The target is a DUF6593 domain-containing protein from an unclassified species of the fungus Peniophora; its sequence may be one domain of the full protein: MELHFMSEDILNTIARDHHGKPVYRIATSSALIPINRTTTISRFEPCTHEDEKLDEATKTALEGDEGDTDLAGYDEHVVAQIVWHGMKQSVFKFAGLEILLKVDEYLPPTSVMKRRRTLNASSGDAYQWAFDERHCWLEEAASRPSGKGVVVAKFHQSVAGLKQNCKHSRLDIDRSLLPILDEVLVSFVWCERRRTERELKSTLGSLSQHL
The starting binder is a nanobody of 126 residues, numbered here sequentially along the chain: QVQLVESGGGLVQAGGSLRLSCAVSGRTEDLPIMGWFRQAPGKEREFVAGILVKNGYTYVADSAKGRFTISRDNAKNSVYLQMDSLKPEDTALYYCAAREKPGFMYFATSEEYDYWGQGTQVTVSS

This is the structural model for those sequences.
Amino acid sequence: MELHFMSEDILNTIARDHHGKPVYRIATSSALIPINRTTTISRFEPCTHEDEKLDEATKTALEGDEGDTDLAGYDEHVVAQIVWHGMKQSVFKFAGLEILLKVDEYLPPTSVMKRRRTLNASSGDAYQWAFDERHCWLEEAASRPSGKGVVVAKFHQSVAGLKQNCKHSRLDIDRSLLPILDEVLVSFVWCERRRTERELKSTLGSLSQHL
Amino acid sequence: QVQLVESGGGLVQAGGSLRLSCAVSGRTEDLPIMGWFRQAPGKEREFVAGILVKNGYTYVADSAKGRFTISRDNAKNSVYLQMDSLKPEDTALYYCAAREKPGFMYFATSEEYDYWGQGTQVTVSS
Repeated sequence: MELHFMSEDILNTIARDHHGKPVYRIATSSALIPINRTTTISRFEPCTHEDEKLDEATKTALEGDEGDTDLAGYDEHVVAQIVWHGMKQSVFKFAGLEILLKVDEYLPPTSVMKRRRTLNASSGDAYQWAFDERHCWLEEAASRPSGKGVVVAKFHQSVAGLKQNCKHSRLDIDRSLLPILDEVLVSFVWCERRRTERELKSTLGSLSQHL
Repeated sequence: QVQLVESGGGLVQAGGSLRLSCAVSGRTEDLPIMGWFRQAPGKEREFVAGILVKNGYTYVADSAKGRFTISRDNAKNSVYLQMDSLKPEDTALYYCAAREKPGFMYFATSEEYDYWGQGTQVTVSS
């Protein structure tokens, strides 16, 4: 499965499949104070109730809006929220759980540099997010004889070009992960944001900037 | 056919402890999520604790954090709820439940569980 992100800002985007069908919204509130910014991750579901379906004329009017005009046929259901704290751990809130998890509880670090994080999936399988300055990918927890895990999801950054030739960033996800797609996406958002923070530290040498 | 049977309920004084057991029969694989729910008289069923059976990772509701521990015993095909520092407000009918589908976001959603036990009564006197 491919999730294409319509914006380079991973905290404010829509993820679509390779057919252009909307799958997720990622939206971050504009807090007056940078502390307690909340990213809300929502899943799109096709409208299932007749009262929620729009006629063709109404859909055409709504579809006359920018690059997300086809959203009128969908309901949104919150999957999770990420609360960003400046000096403290991020906190995850999953819909329907009423349970708050600190990032080190949800995604325990497995290395000294914290560039690897365990995802204990609700399927009972374990995976490992890994990232460096340029890359973010998910591996199965089981090692191969070569010492490398099997890559089951990989983020591809956008390709710059002429306006008509721009390619969106995408997350490539193995089909075996579809039962836990929400968990993969929620954990990805945090890991990719963490990667970009480390990229800025290594290139600018400044700790005062926040992106 | 999956069957869940709870045991270990009873009457206990406040500050006491109980251990609930959930015996699973009819299937020993492919139940990725198990949990405990409770229902007090006149209230809706609420989540208490959940476990990812394969890797033993656990979640406990905020009302029970630090007091209750969920665990498993693969050799006996059983899930346990250790309840310590019991309070009168813990008085309820306790249910074991299992879900065939993964879904971390569904741990506390009772409608998403496929199999339910009959429940075991826990009564905490003041």

The site considered on the target combines strand residues (Val78, Val79, Phe94, Asn120, Ala121, Gly124, Asp125), the loop from Ala95 to Leu101, the Ser122-Ser123 turn, and helical residues Glu105, Tyr106, Asp182 and Glu183, with Pro179 and Ile180 nearby. It therefore offers greasy patches, exposed backbone and several acidic side chains. The starting binder has no confidently modelled placement on it. Every structure and outcome below is a computed view of the interface, not a laboratory measurement, and whether any of these designs binds is unknown.

The first candidate carries Phe104Glu, in the binder's CDR3, and is less likely to bind, by the model. Neither the starting Phe104 nor the new Glu104 has a reliable position, so no contact explains the result. The edit exchanges a large aromatic side chain for a negatively charged one, which may suit a surface with acidic residues poorly. The starting design remains the incumbent.

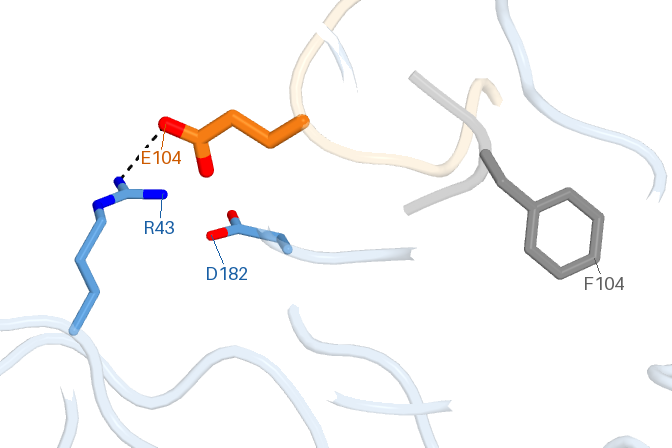
Close-up of Phe104Glu, with the old side chain in gray, the new one in orange and target residues Arg43 and Asp182 in blue. Throughout, dashed lines are the polar contacts of just the one model drawn; some don't hold up in repeat predictions, and the text doesn't count them.

Leu52Arg in CDR2 and Ala108Thr in CDR3 are tried together on the starting design. The pair is computed to be unfavorable. Leu52Arg replaces a greasy side chain with a long, positively charged one, while Ala108Thr adds bulk and a hydroxyl. Neither position is placed with confidence before or after, so the contacts cannot say which edit matters. The incumbent is unchanged.

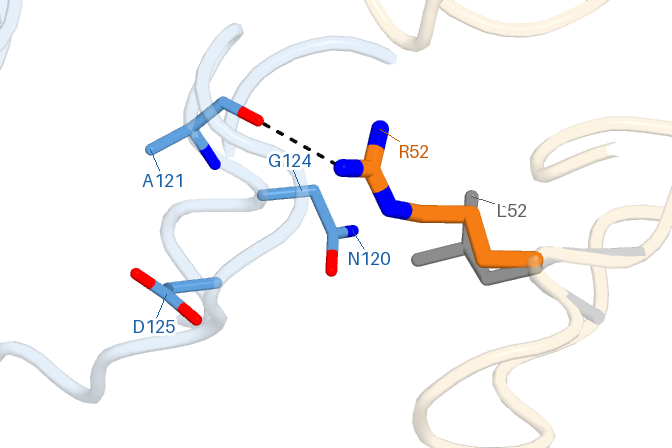
Close-up of Leu52Arg, with target residues Asn120, Ala121, Gly124 and Asp125.

The next candidate combines Phe104Leu and Met105Pro, neighbors in CDR3, and is predicted to bind better than the starting design. The model now places both residues: Leu104 packs against the target's Phe94, Asp182 and Glu183, and Pro105 lies lightly against Ala95 and Gly96. A compact greasy side chain at 104 plausibly suits the Phe94 patch, but the edits come together and the gain cannot be divided between them. This double mutant becomes the incumbent.

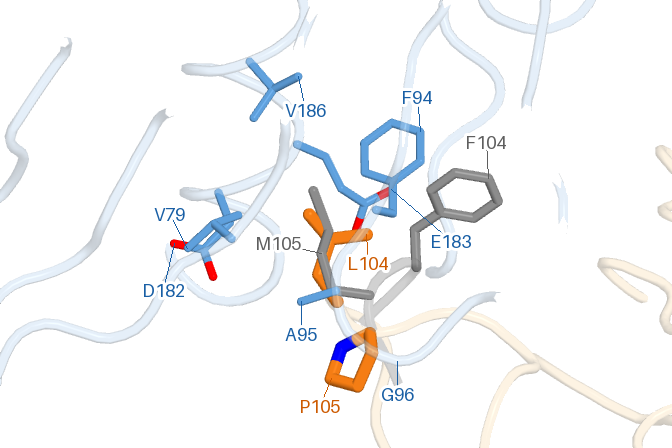
Close-up of Phe104Leu and Met105Pro, with target residues Val79, Phe94, Ala95, Gly96, Asp182, Glu183 and Val186.

Leu104Val takes one carbon off the side chain at that same position, and computed binding goes down. Leu104 packs on Phe94, Asp182 and Glu183 of the target; Val104 has no dependable placement. Both residues are hydrophobic, so the likely difference is reach, with the shorter side chain filling the patch less well. Leu104 stays.

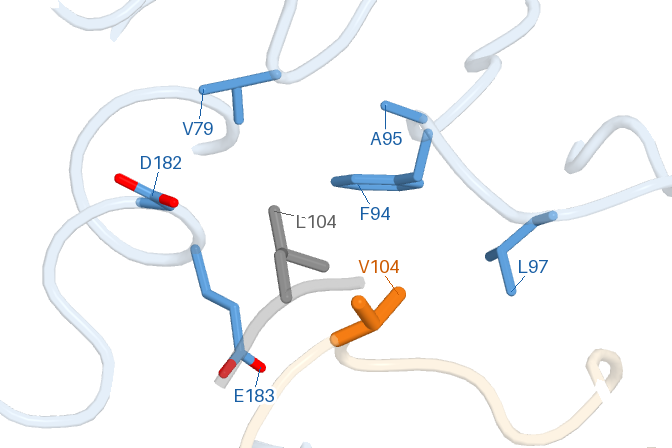
Close-up of Leu104Val, with target residues Val79, Phe94, Ala95, Leu97, Asp182 and Glu183.

Pro32Leu in CDR1 and Tyr59Lys in CDR2 are introduced together, and the candidate is predicted to bind far worse. In the incumbent, Pro32 packs on the target's Ser123 and Tyr59 on its Leu101. Neither replacement is confidently positioned. Putting a charged lysine where an aromatic ring meets a leucine is a plausible cause, though the data do not separate it from the loss of Pro32. The incumbent holds.

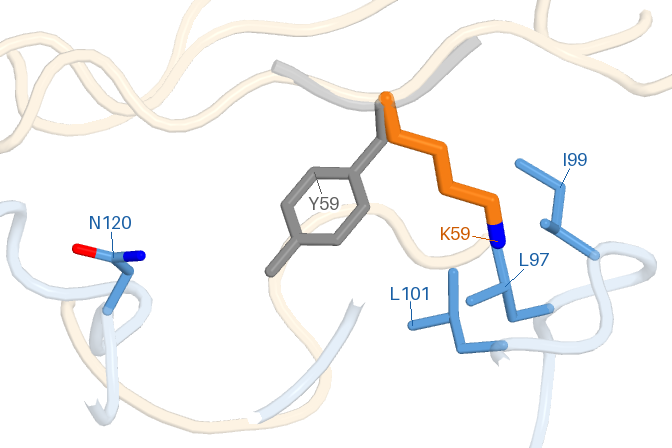
Close-up of Tyr59Lys, with target residues Leu97, Ile99, Leu101 and Asn120.

Pro102Arg, in CDR3, is predicted to be very harmful. Pro102 packs against the target's Ser122 and Ser123, and the arginine in its place has no reliable pose. A long, charged side chain probably fits this close contact less well than the small proline ring. Pro102 is retained.

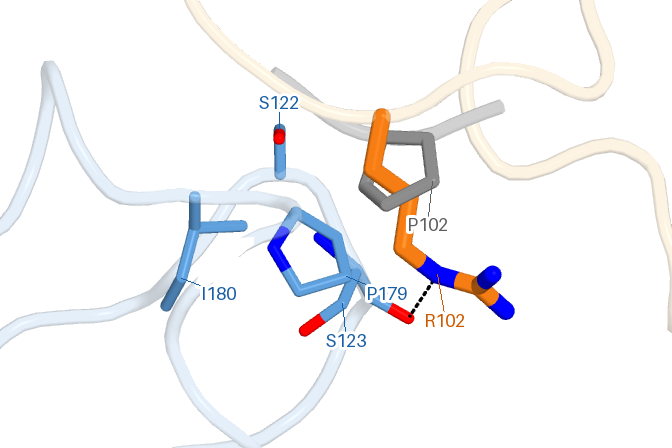
Close-up of Pro102Arg, with target residues Ser122, Ser123, Pro179 and Ile180.

Tyr57Phe removes a single hydroxyl in CDR2, and the model rates the candidate more likely to bind. On paper the edit costs something: the Tyr57 side chain hydrogen-bonds to the backbone of the target's Glu105 and packs on Asn120, whereas Phe57 only grazes Glu105. A salt bridge from the binder's Lys65 to Glu105 also disappears. Elsewhere, the binder's Tyr106 gains a hydrogen bond to the target's own Tyr106, and Asn55 exchanges a bond to the backbone of Gly124 for one to that of Ala121. These trades do not clearly account for the improvement. Phe57 is carried forward.

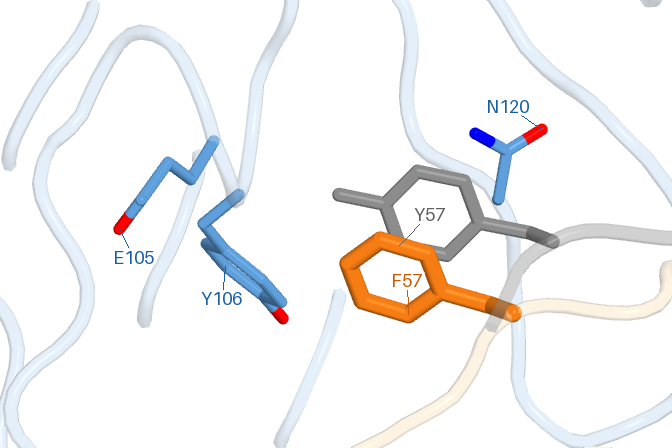
Close-up of Tyr57Phe, with target residues Glu105, Tyr106 and Asn120.

With Leu104Trp, position 104 receives the largest natural side chain, and computed binding drops sharply. Yet Trp104 keeps the contacts with Phe94, Asp182 and Glu183 and adds the target's Tyr106, while the binder's Lys54 gains a salt bridge with Asp125. The hydrogen bond between the two Tyr106 residues is lost. Contact number alone would suggest a different result; the indole may simply be too bulky here. Leu104 remains in the incumbent.

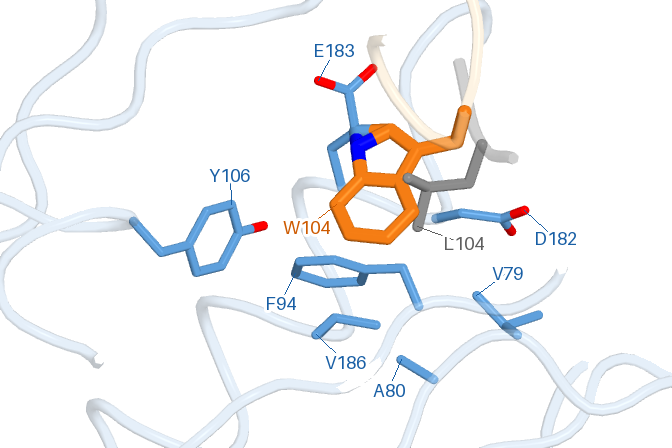
Close-up of Leu104Trp, with target residues Val79, Ala80, Phe94, Tyr106, Asp182, Glu183 and Val186.

Ala108Ser adds one hydroxyl in CDR3 and is computed to be favorable. Ala108 packs on the target's Gly96; Ser108 makes only slight contact with Leu97. Next to it, the binder's Phe107 gains a backbone-to-backbone hydrogen bond with Leu97. A small polar residue is plausibly at ease beside so much exposed backbone, though the serine itself shows little new contact. Ser108 joins the incumbent.

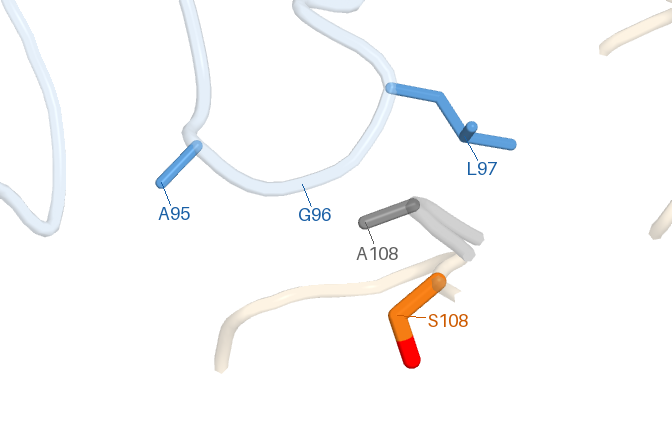
Close-up of Ala108Ser, with target residues Ala95, Gly96 and Leu97.

Leu52Phe in CDR2 comes with Phe107Leu in CDR3, and the pair is predicted to be helpful. Phe52 packs on the target's Ala121 as well as Ser122, where Leu52 meets Ser122 alone. Leu107 keeps its packing on Leu97 but gives up Ile99, and its backbone bond moves from Leu97 to Gly96. The whole pose shifts, and Lys54 now forms a salt bridge with Asp125. The broader aromatic surface at 52 may contribute, but the benefit belongs to the pair. Both edits are kept.

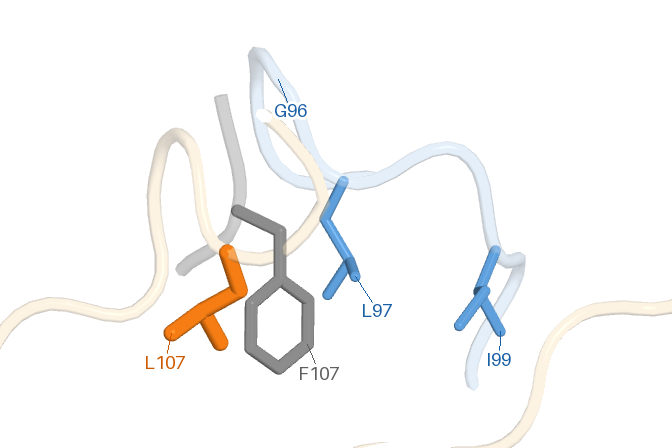
Close-up of Phe107Leu, with target residues Gly96, Leu97 and Ile99.

Arg99Leu changes a CDR3 residue that has no steady contact with the target, and the candidate is predicted to bind far worse. The visible changes are indirect: the binder's Tyr106 loses its packing and backbone hydrogen bond with Ala95, and Leu104 leaves the target's Tyr106 while gaining Leu97. Losing the positive charge may disturb how the binder holds its own loop. Arg99 stays.

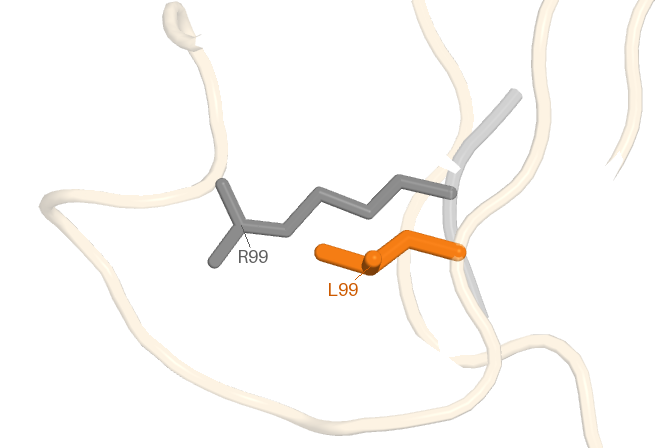
Close-up of Arg99Leu, where no target residue is close enough to be drawn.

Thr109Asp and Ser110Pro, late in CDR3, are made together, and computed binding goes up. Asp109 touches Gly96 as lightly as Thr109 does, and residue 110 has no steady target contact in either form. Pro105 gains packing on Phe94, while Leu107 loses its packing on Leu97. Such small changes do not explain the gain, and it cannot be assigned to either edit. The double mutant becomes the incumbent.

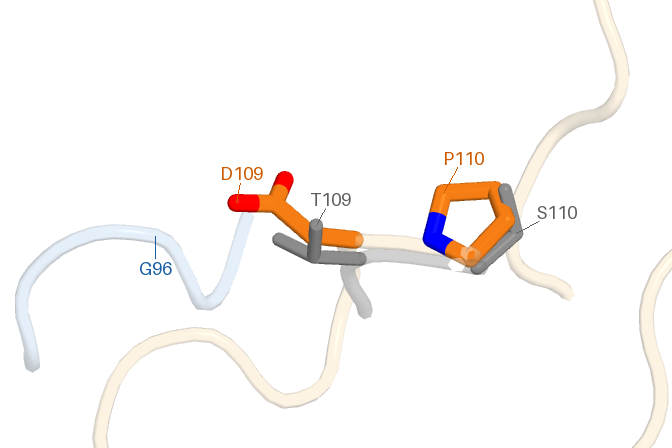
Close-up of Thr109Asp and Ser110Pro, with target residue Gly96.

Gly103His and Leu104Tyr alter adjacent CDR3 positions, and the candidate is far less likely to bind, by the model. In the incumbent, the backbone of Gly103 hydrogen-bonds to the target's Ser122, and Leu104 packs on Phe94, Leu97, Tyr106 and Glu183. Neither new residue is placed with confidence. Both edits add bulky rings to a closely packed stretch, a plausible but unseparated cause. The incumbent is unchanged.

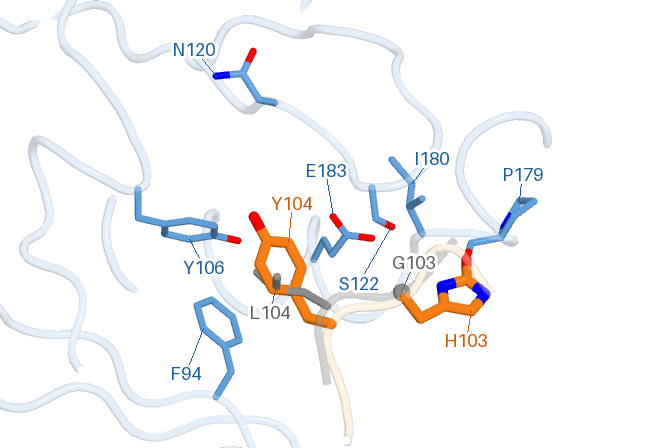
Close-up of Gly103His and Leu104Tyr, with target residues Phe94, Tyr106, Asn120, Ser122, Pro179, Ile180 and Glu183.

Ile33Ser in CDR1 is paired with Leu104Phe in CDR3, and the combination is computed to be strongly unfavorable. Phe104 touches the same four target residues as Leu104, while Ser33 loses the faint contact Ile33 has with Ser122. Further away, Phe52 no longer packs on Asn120, Pro105 leaves Phe94, and Leu107 loses its backbone bond with Gly96. The extra size at 104 may push neighbors out of place, but the serine could share the blame. Neither edit is adopted.

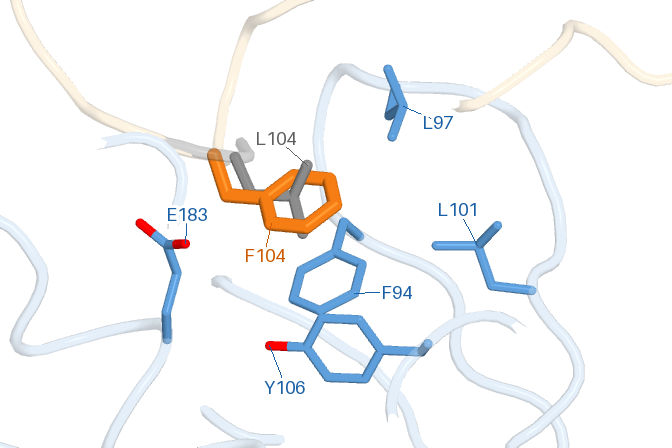
Close-up of Leu104Phe, with target residues Phe94, Leu97, Leu101, Tyr106 and Glu183.

Phe57Ser and Gly103Asn are tested together, and the model expects much worse binding. Phe57 now packs on the target's Leu101, Tyr106 and Asn120, and the Gly103 backbone bonds to Ser122; neither replacement has a trustworthy position. Serine is too small and polar to replace the aromatic packing, which probably hurts, though asparagine at 103 may add to the damage. Phe57 and Gly103 stay.

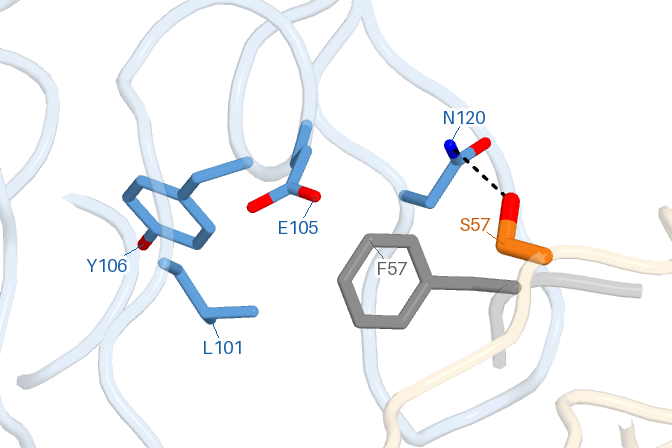
Close-up of Phe57Ser, with target residues Leu101, Glu105, Tyr106 and Asn120.

Pro105Phe is predicted to be harmful. Pro105 packs on Phe94 alone, whereas Phe105 reaches Val79, Phe94 and Asp182. More contact does not bring a better prediction here, and the listed contacts do not say why; loss of proline's rigidity is one possibility. Pro105 is kept.

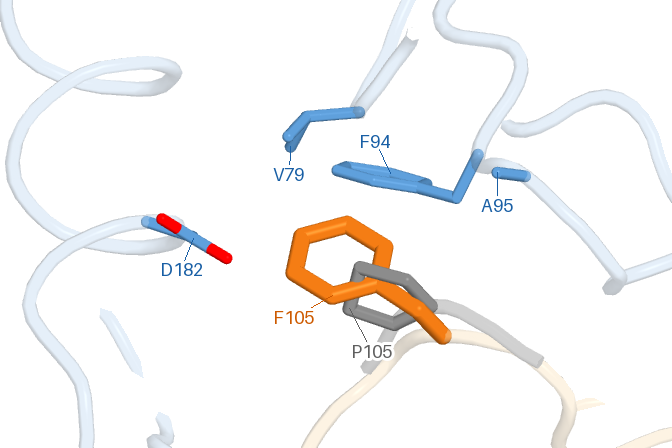
Close-up of Pro105Phe, with target residues Val79, Phe94, Ala95 and Asp182.

The overall best is therefore the incumbent that already carries Thr109Asp and Ser110Pro. It is predicted to bind far better than the starting design, with a confidently modelled interface: QVQLVESGGGLVQAGGSLRLSCAVSGRTEDLPIMGWFRQAPGKEREFVAGIFVKNGFTYVADSAKGRFTISRDNAKNSVYLQMDSLKPEDTALYYCAAREKPGLPYLSDPEEYDYWGQGTQVTVSS

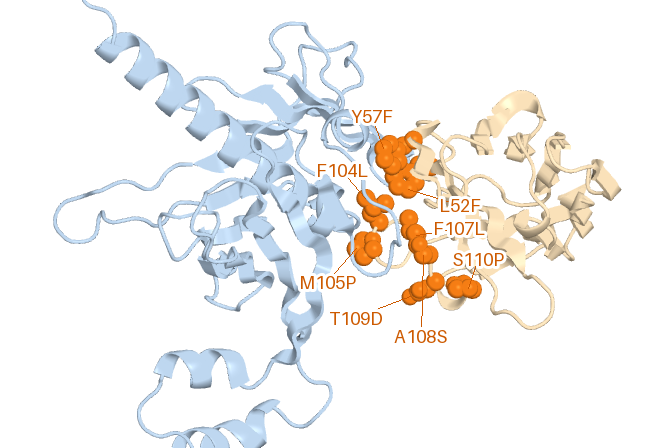
The whole final complex, with the target in pale blue, the binder in pale orange and the side chains that differ from the start as orange spheres.

For this target, the predictions favor a binder whose CDR3 lies along the Ala95-Glu98 loop while CDR2 covers the Asn120-Asp125 stretch. Position 104 is the most thoroughly tested, and leucine suits it best: valine does worse alone, tryptophan far worse alone, and phenylalanine and tyrosine fail in company with other edits. Beside it, proline is preferred to phenylalanine at 105, and proline to arginine at 102. Glycine at 103 looks worth keeping for its backbone bond to Ser122, although both replacements were tried only in pairs.

In CDR2, position 57 favors phenylalanine over tyrosine, and serine there fares badly alongside another edit. Phenylalanine at 52 and an aromatic at 59 also appear suitable, again on paired evidence. Asn55, which bonds to the backbone of Ala121, Gly124 and Asp125, and Lys54, which pairs with Asp125, look useful in the final model but were never varied. Serine is favored over alanine at 108, and Arg99 deserves protection despite touching nothing on the target.

What to avoid is charge in place of the greasy or proline contacts, oversized rings at 104, and the assumption that more contacts mean a better prediction.